# Reshaping a minibinder for a bacterial DNA-packaging protein

Our starting design is an 85-residue helical minibinder, set against a bacterial DNA-packaging protein, or possibly one domain of it.

Target: MTIEELYQAARIRVRKAVSDDLDADVRRVVNTAIADMKRIRIDDSWLSNPSDPLIVETILSYVKANYSIDTNAYPILSGIYDMNITKLKGDSRYFSVAPEPEQEEGGAPDDGMSDHIDSSGGEAGG

Starting design: SITLEELIKAFLDFLKDNLPDLYDSFESLFNAFENDSERDRAQQLYRLMFSPDMEDYAKQNLGDEDFDKFKEYRDIIKKLVDLVQ

Computed backbone of the complex, before any changes:
């Protein structure tokens, strides 16, 4: 899922009339959710184009709770977000680089020779 | 006997009709955890439905008949959790 598709999904979850102001605010709230997840050390590779169901639903639960903060639904919605965050924190995969998406079967596997010349490149610090 | 999947579907339908502000987040939760064990998914639903916040919200937003229906779903999830221990 691209980040733009995530913004669209978040706008639908808000269930308010579409406007340029709401669209901008929803994007800001999504970005806030992503920033909060980075703060707990979830690797950026999970968050740049979110496709993992737990990552996506965690962000969307945050958005829904944010737009419900003045309602009696808020404790329940915030609790669902907290459950998602707790599950993320308990799974070490989310603190390492995300696996590449599954490749299509049509791609030829790399059956190349083991005699591979190492192209040494400096690792970018991160 | 009712399965966890049948309960989730019925409860989502109940939320959509009667507590619509909760529907999307519960649907999201079940989608995010669809690959978890039946035990974990049942315990997760149990924890949410029996929370004091959920009971208070249901009392405030449902009439008596619909609150009785909510309590029936709580009874079902409690039985399911007991079965999958």
């Amino acid at each position: 899922m691209t980040i733009e598709e995530l913004y669209q999904a978040a706008r639908i979850r808000v269930r308010k009339a579409v406007s340029d102001d709401l669209d901008a605010d929803v994007r800001r709230v999504v970005n806030t959710a992503i920033a909060d997840m980075k703060r707990i050390r979830i690797d950026d590779s999970w968050l740049s184009n979110p496709s993992d169901p737990l990552i996506v639903e965690t962000i969307l639960s945050y958005v829904k709770a944010n737009y419900s903060i003045d309602t009696n639904a808020y404790p329940i919605l915030s609790g669902i977000y907290d459950m998602n965050i707790t599950k993320l924190k308990g799974d070490s995969r989310y603190f390492s680089v995300a696996p590449e998406p599954e490749q299509e079967e049509g791609g030829a596997p790399d059956d190349g020779m083991s005699d591979h010349i190492d192209s040494s490149g400096g690792e970018a610090g991160g | 006997s009712i399965t966890l999947e049948e309960l989730i579907k019925a409860f989502l339908d109940f939320l959509k009709d009667n507590l619509p502000d909760l529907y999307d987040s519960f649907e999201s939760l079940f989608n995010a955890f669809e690959n978890d064990s039946e035990r974990d998914r049942a315990q997760q639903l149990y924890r949410l439905m029996f929370s004091p916040d959920m009971e208070d919200y249901a009392k405030q937003n449902l009439g008596d008949e619909d609150f009785d229906k909510f309590k029936e779903y709580r009874d079902i999830i409690k039985k399911l959790v007991d079965l999958v221990q």

The binder's second helix makes much of the contact. Its L22, S25, F26 and L29 lie against a hydrophobic patch formed by the target's I76, L77 and I80, while A32 and F33 reach the target's L54. Binder S28 hydrogen-bonds to the target's R13 and E57, and binder D24 and D36 form salt bridges with the target's R15 and K87, respectively. The third helix rests on the target's I80 and M83, and the fourth covers the stretch from N72 to I76.

Every structure and every verdict on binding here is computed, not measured. Each swap is made in the binder and compared with the working design, the best one so far.

## 1. Does swapping E to K at position 34 leave predicted affinity intact?

Yes, predicted affinity is about the same. Position 34 sits in a binder loop, where neither glutamate nor lysine makes steady contact with the target. That probably explains why reversing the charge matters so little. The working design keeps E34.

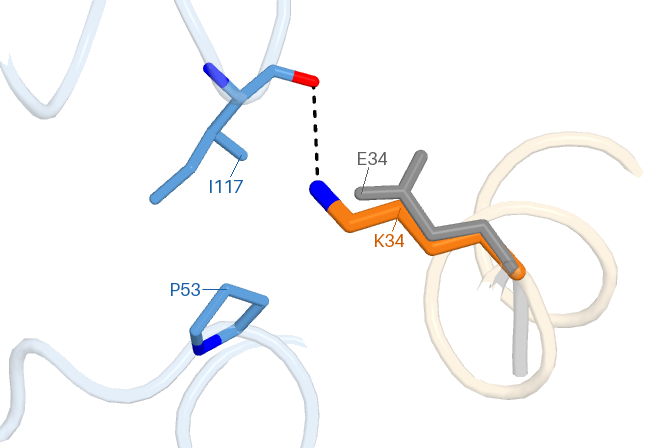
E to K at position 34 with the old binder laid onto the new pose, showing the old side chain in gray, the new one in orange, and the target's P53 and I117 in blue. Each close-up shows one of several predicted models, with close polar atoms joined by dashes; the text counts only contacts that most of the models share.

## 2. Should D to M at position 24 be avoided?

Yes, predicted binding drops sharply. D24, on the second helix, rests against the target's R13 and pairs its negative charge with R15. Methionine is uncharged and cannot make that salt bridge, a likely reason for the drop. The model cannot place this design reliably, so its contacts are unknown. D24 stays.

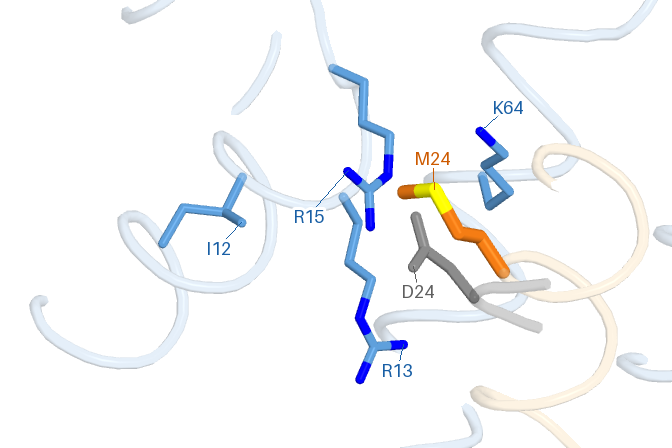
D to M at position 24, laid onto the earlier design's pose, with the target's I12, R13, R15 and K64.

## 3. Is F to T at position 26 enhancing, neutral or detrimental for predicted affinity?

Enhancing: modelled affinity rises. F26, on the second helix, lies against the target's I76 and I80, whereas the smaller threonine only grazes I80. Binder L48 also loses touch with the target's M83. Lost contacts don't explain a gain, though removing the ring may let the helices settle more comfortably. T26 joins the working design.

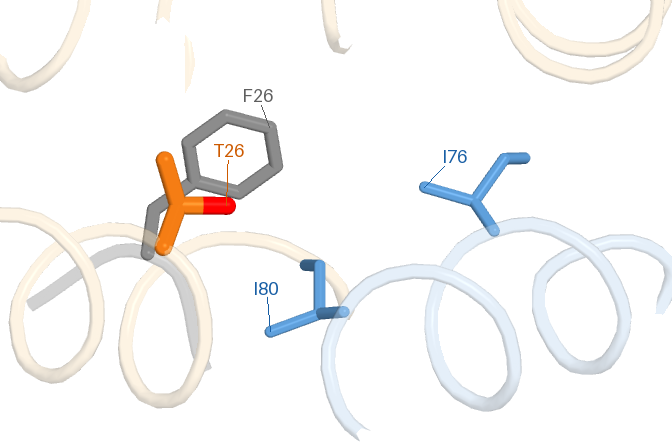
F to T at position 26, with the target's I76 and I80.

## 4. Does predicted affinity survive L to M at position 29, F to M at position 33 and Q to S at position 44?

Yes, and it actually increases in the prediction. On the second helix, M29 takes over leucine's contacts with the target's I80 and M83, and M33 lies against the target's K87 as the phenylalanine did. On the third helix, S44 only brushes the target's M83, where glutamine sat against it.

Flexible methionines may mold better to this surface, but the swaps arrive together, so none can take the credit alone. All three are carried forward.

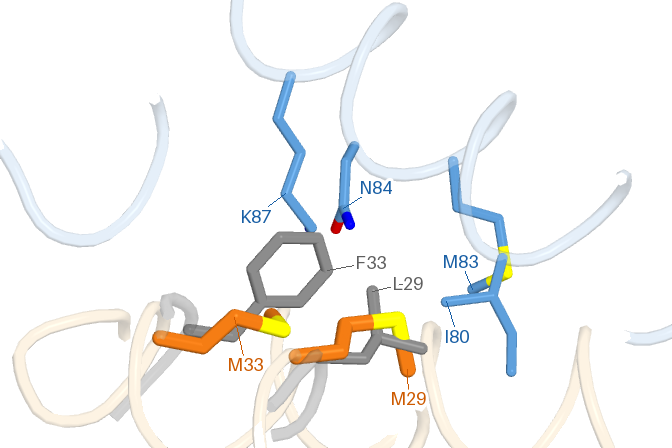
L to M at position 29 and F to M at position 33, with the target's I80, M83, N84 and K87.

## 5. Is S to L at position 28 a swap to avoid?

Yes, binding is predicted to fall steeply. S28, on the second helix, hydrogen-bonds to the target's R13 and E57. Leucine touches both and reaches the target's L60, but forms no hydrogen bonds, and binder D24 loses its packing against R13. A bulky, greasy side chain seems to crowd this charged spot. The working design is unchanged.

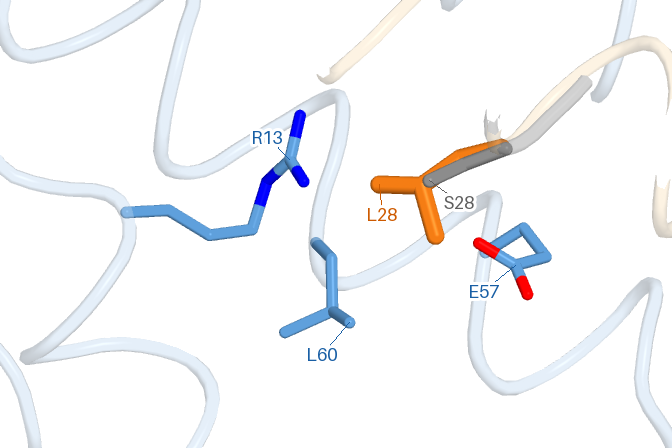
S to L at position 28, with the target's R13, E57 and L60.

## 6. How does M to Y at position 29 affect predicted affinity?

It is strongly detrimental in the model. M29 lies on the target's I80 and M83. Tyrosine keeps M83 but leaves I80 for the target's N84 and K87, and binder A32 comes away from the target's P53 and E57. Leucine and methionine both reach I80, so the rigid ring probably fits badly and displaces the helix. We keep M29.

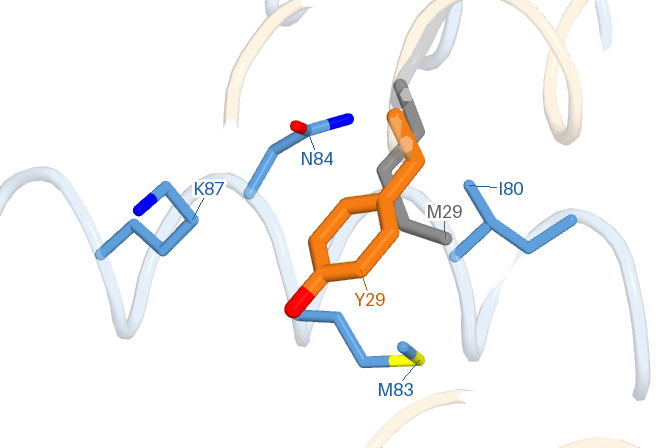
M to Y at position 29, with the target's I80, M83, N84 and K87.

## 7. Does S to D at position 28 preserve predicted affinity?

No, computed affinity drops a long way. Aspartate trades serine's hydrogen bonds for a salt bridge with the target's R13, but also puts a negative charge beside the target's E57. Elsewhere, binder D21 ends up near the like-charged target residue D70, to which binder Y57 gains a hydrogen bond. Repulsion and added size plausibly outweigh the gains, and the swap is dropped.

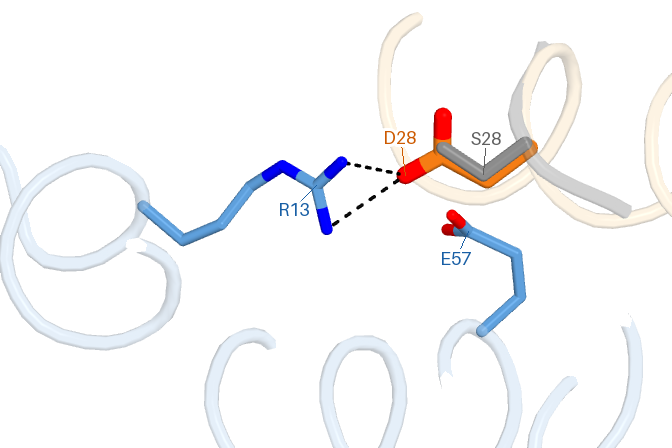
S to D at position 28, with the target's R13 and E57.

## 8. Should we steer clear of S to G at position 28?

No, it boosts predicted binding. Glycine gives up serine's hydrogen bonds and makes only glancing contact with the target's R13 and E57, while binder S25 picks up a hydrogen bond to R13. Alongside the leucine and aspartate results, this suggests that space matters more here than serine's hydroxyl does. G28 enters the working design.

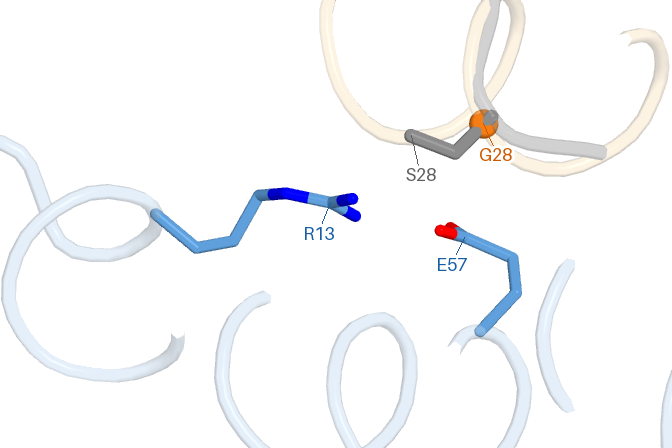
S to G at position 28, with the target's R13 and E57.

## 9. Together, do D to G at position 21, S to K at position 44 and Y to Q at position 57 help, hurt or leave predicted affinity alone?

They hurt, with a large predicted loss. Beforehand, D21 on the second helix skims the target's K64, A73 and L77, and S44 skims its M83. Y57, on the fourth helix, covers the target's N72, A73 and I76.

The new design has no dependable pose. Glycine might loosen its helix, lysine adds bulk and charge, and glutamine removes an aromatic surface, but these effects can't be separated. None of the swaps is kept.

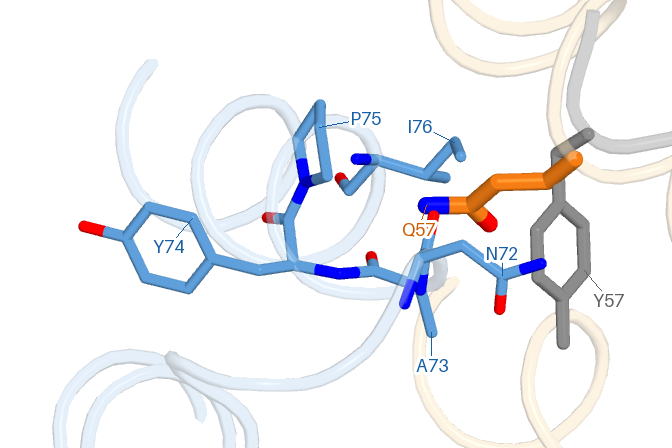
Y to Q at position 57, laid onto the earlier design's pose, with the target's N72, A73, Y74, P75 and I76.

## 10. Does predicted affinity hold with D to N at position 21?

No, it falls in the prediction. Aspartate makes only light contact with the target's K64, A73 and L77. Asparagine hydrogen-bonds to the target's D70, and binder Y57 now bonds to and rests against D70 too. These added contacts don't account for a loss, although aspartate's charge may have been useful near the target's K64. D21 remains.

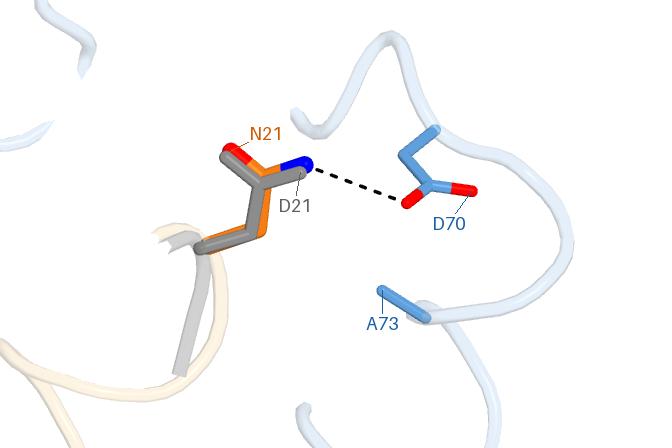
D to N at position 21, with the target's D70 and A73.

## 11. Should D to M at position 53 be avoided?

Not necessarily; it's predicted to be neutral. On the binder's fourth helix, aspartate and methionine both lie against the target's P75 and I76. The charge appears dispensable, and extra hydrophobic surface brings no evident benefit. The working design keeps D53.

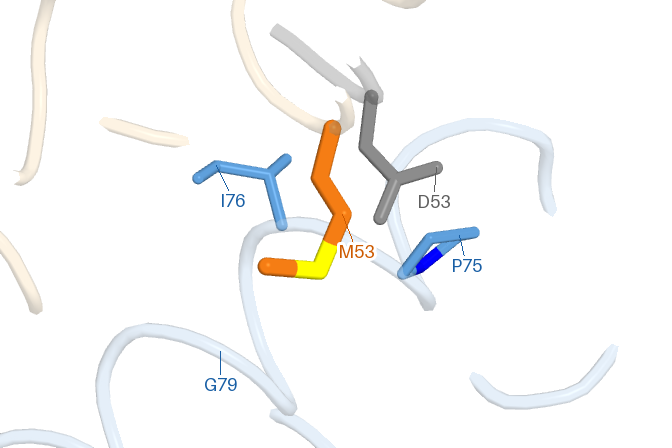
D to M at position 53, with the target's P75, I76 and G79.

## 12. Is M to E at position 54 enhancing, neutral or detrimental for predicted affinity?

Detrimental, by a wide margin in the model. Binder M54, on the fourth helix, sits against the target's I76. With glutamate there is no trustworthy pose to inspect. A reasonable inference is that a charge is costly to bury against this hydrophobic patch. M54 stays.

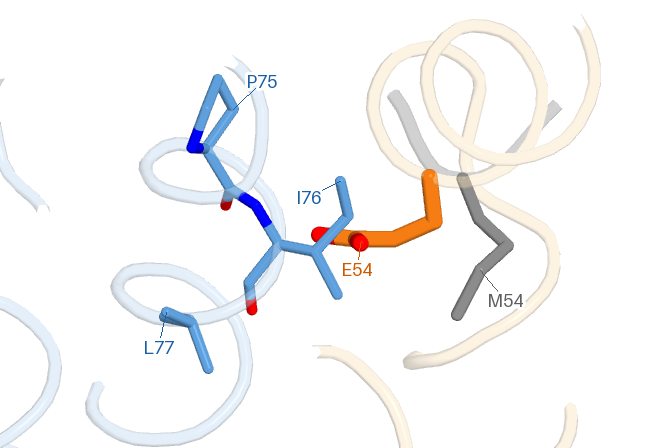
M to E at position 54, laid onto the earlier design's pose, with the target's P75, I76 and L77.

## 13. Does Y to E at position 57 leave predicted affinity intact?

Yes, modelled affinity is essentially unchanged. Binder Y57 touches the target's N72, A73 and I76. Glutamate keeps N72 and I76, while binder L22 picks up A73. This position may be exposed enough for the charge to stay in water. With no clear gain, Y57 is retained.

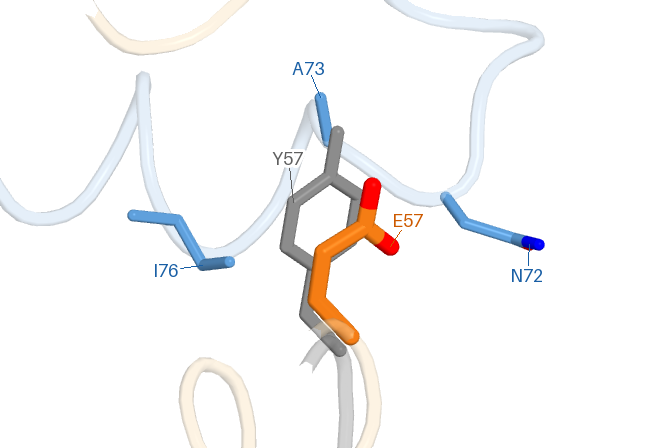
Y to E at position 57, with the target's N72, A73 and I76.

## 14. Is G to V at position 28 best avoided?

Yes, predicted binding suffers badly. Glycine just skirts the target's R13 and E57. Valine presses against E57, and binder A32 loses its own contact with that residue. Every side chain larger than serine has fared poorly here, which points to a tight space. G28 stays.

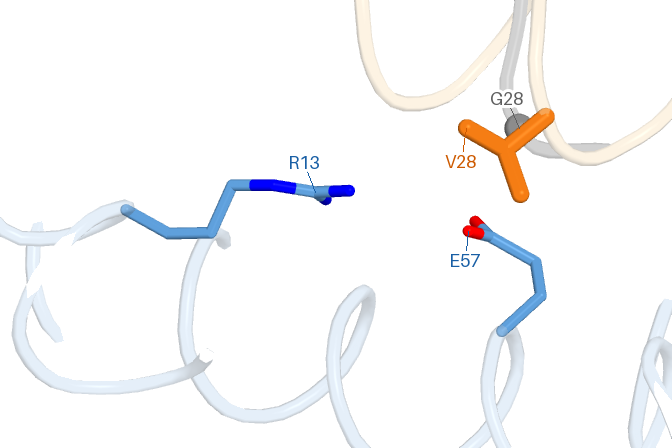
G to V at position 28, with the target's R13 and E57.

## 15. What does Y to M at position 57 do to predicted affinity?

The predicted effect is neutral. Methionine preserves tyrosine's contacts with the target's N72, A73 and I76, and binder L22 again gains A73. As with glutamate, the aromatic ring seems optional. The working design still carries Y57.

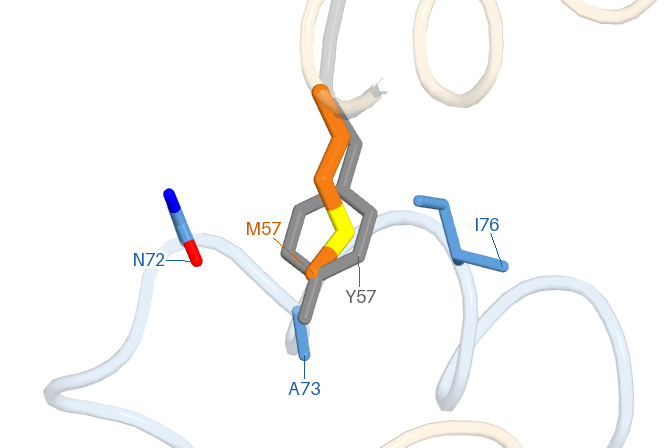
Y to M at position 57, with the target's N72, A73 and I76.

## 16. Does D to P at position 53 maintain predicted affinity?

Yes, computed affinity is about level. Aspartate touches the target's P75 and I76, while proline keeps only P75. Proline often disrupts helices, but may be tolerated because this position lies near the start of one. D53 is retained.

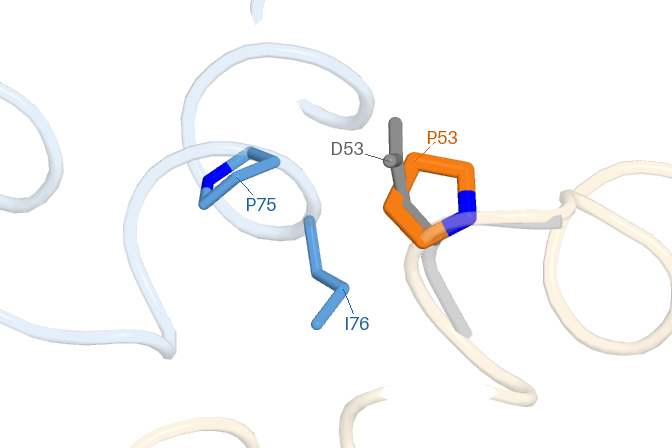
D to P at position 53, with the target's P75 and I76.

## What this target wants from a binder

The best design overall is design 8: SITLEELIKAFLDFLKDNLPDLYDSTEGMFNAMENDSERDRAQSLYRLMFSPDMEDYAKQNLGDEDFDKFKEYRDIIKKLVDLVQ

It carries F to T at position 26, S to G at 28, L to M at 29, F to M at 33 and Q to S at 44. It is predicted to bind far better than the starting design, and its interface is modelled with confidence.

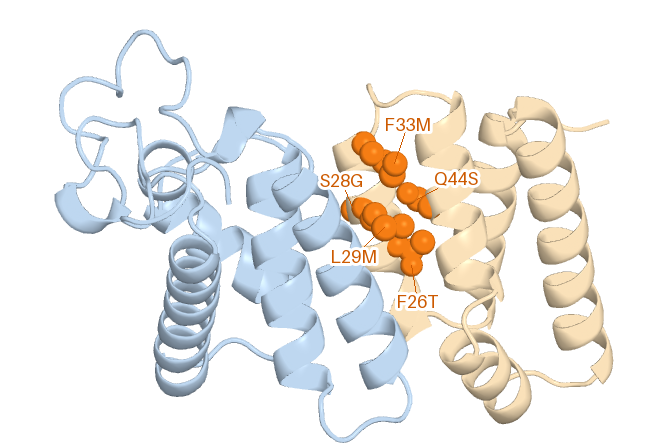
The final complex, with the target in pale blue, the binder in pale orange and the side chains that differ from the start as orange spheres.

The predictions favor nonpolar, nonaromatic side chains over the target's I76, L77, I80 and M83, supplied by binder L22, M29, L48 and M54. Around that patch, they favor keeping D24 beside the target's R15 and D21 near its K64. Position 28 does best as glycine, leaving S25 to bond with the target's R13, and position 26 prefers threonine to phenylalanine.

Binder A32, M33 and D36 complete one end of the interface, with the latter two on the target's K87, and Q60 bonds to the target's N72 at the other, though none was tested alone. Binder positions 34, 53 and 57 tolerate the single swaps tried.

The predictions argue against anything larger than serine at binder position 28, tyrosine at 29, a negative charge at 54, and removing the negative charge at 21 or 24.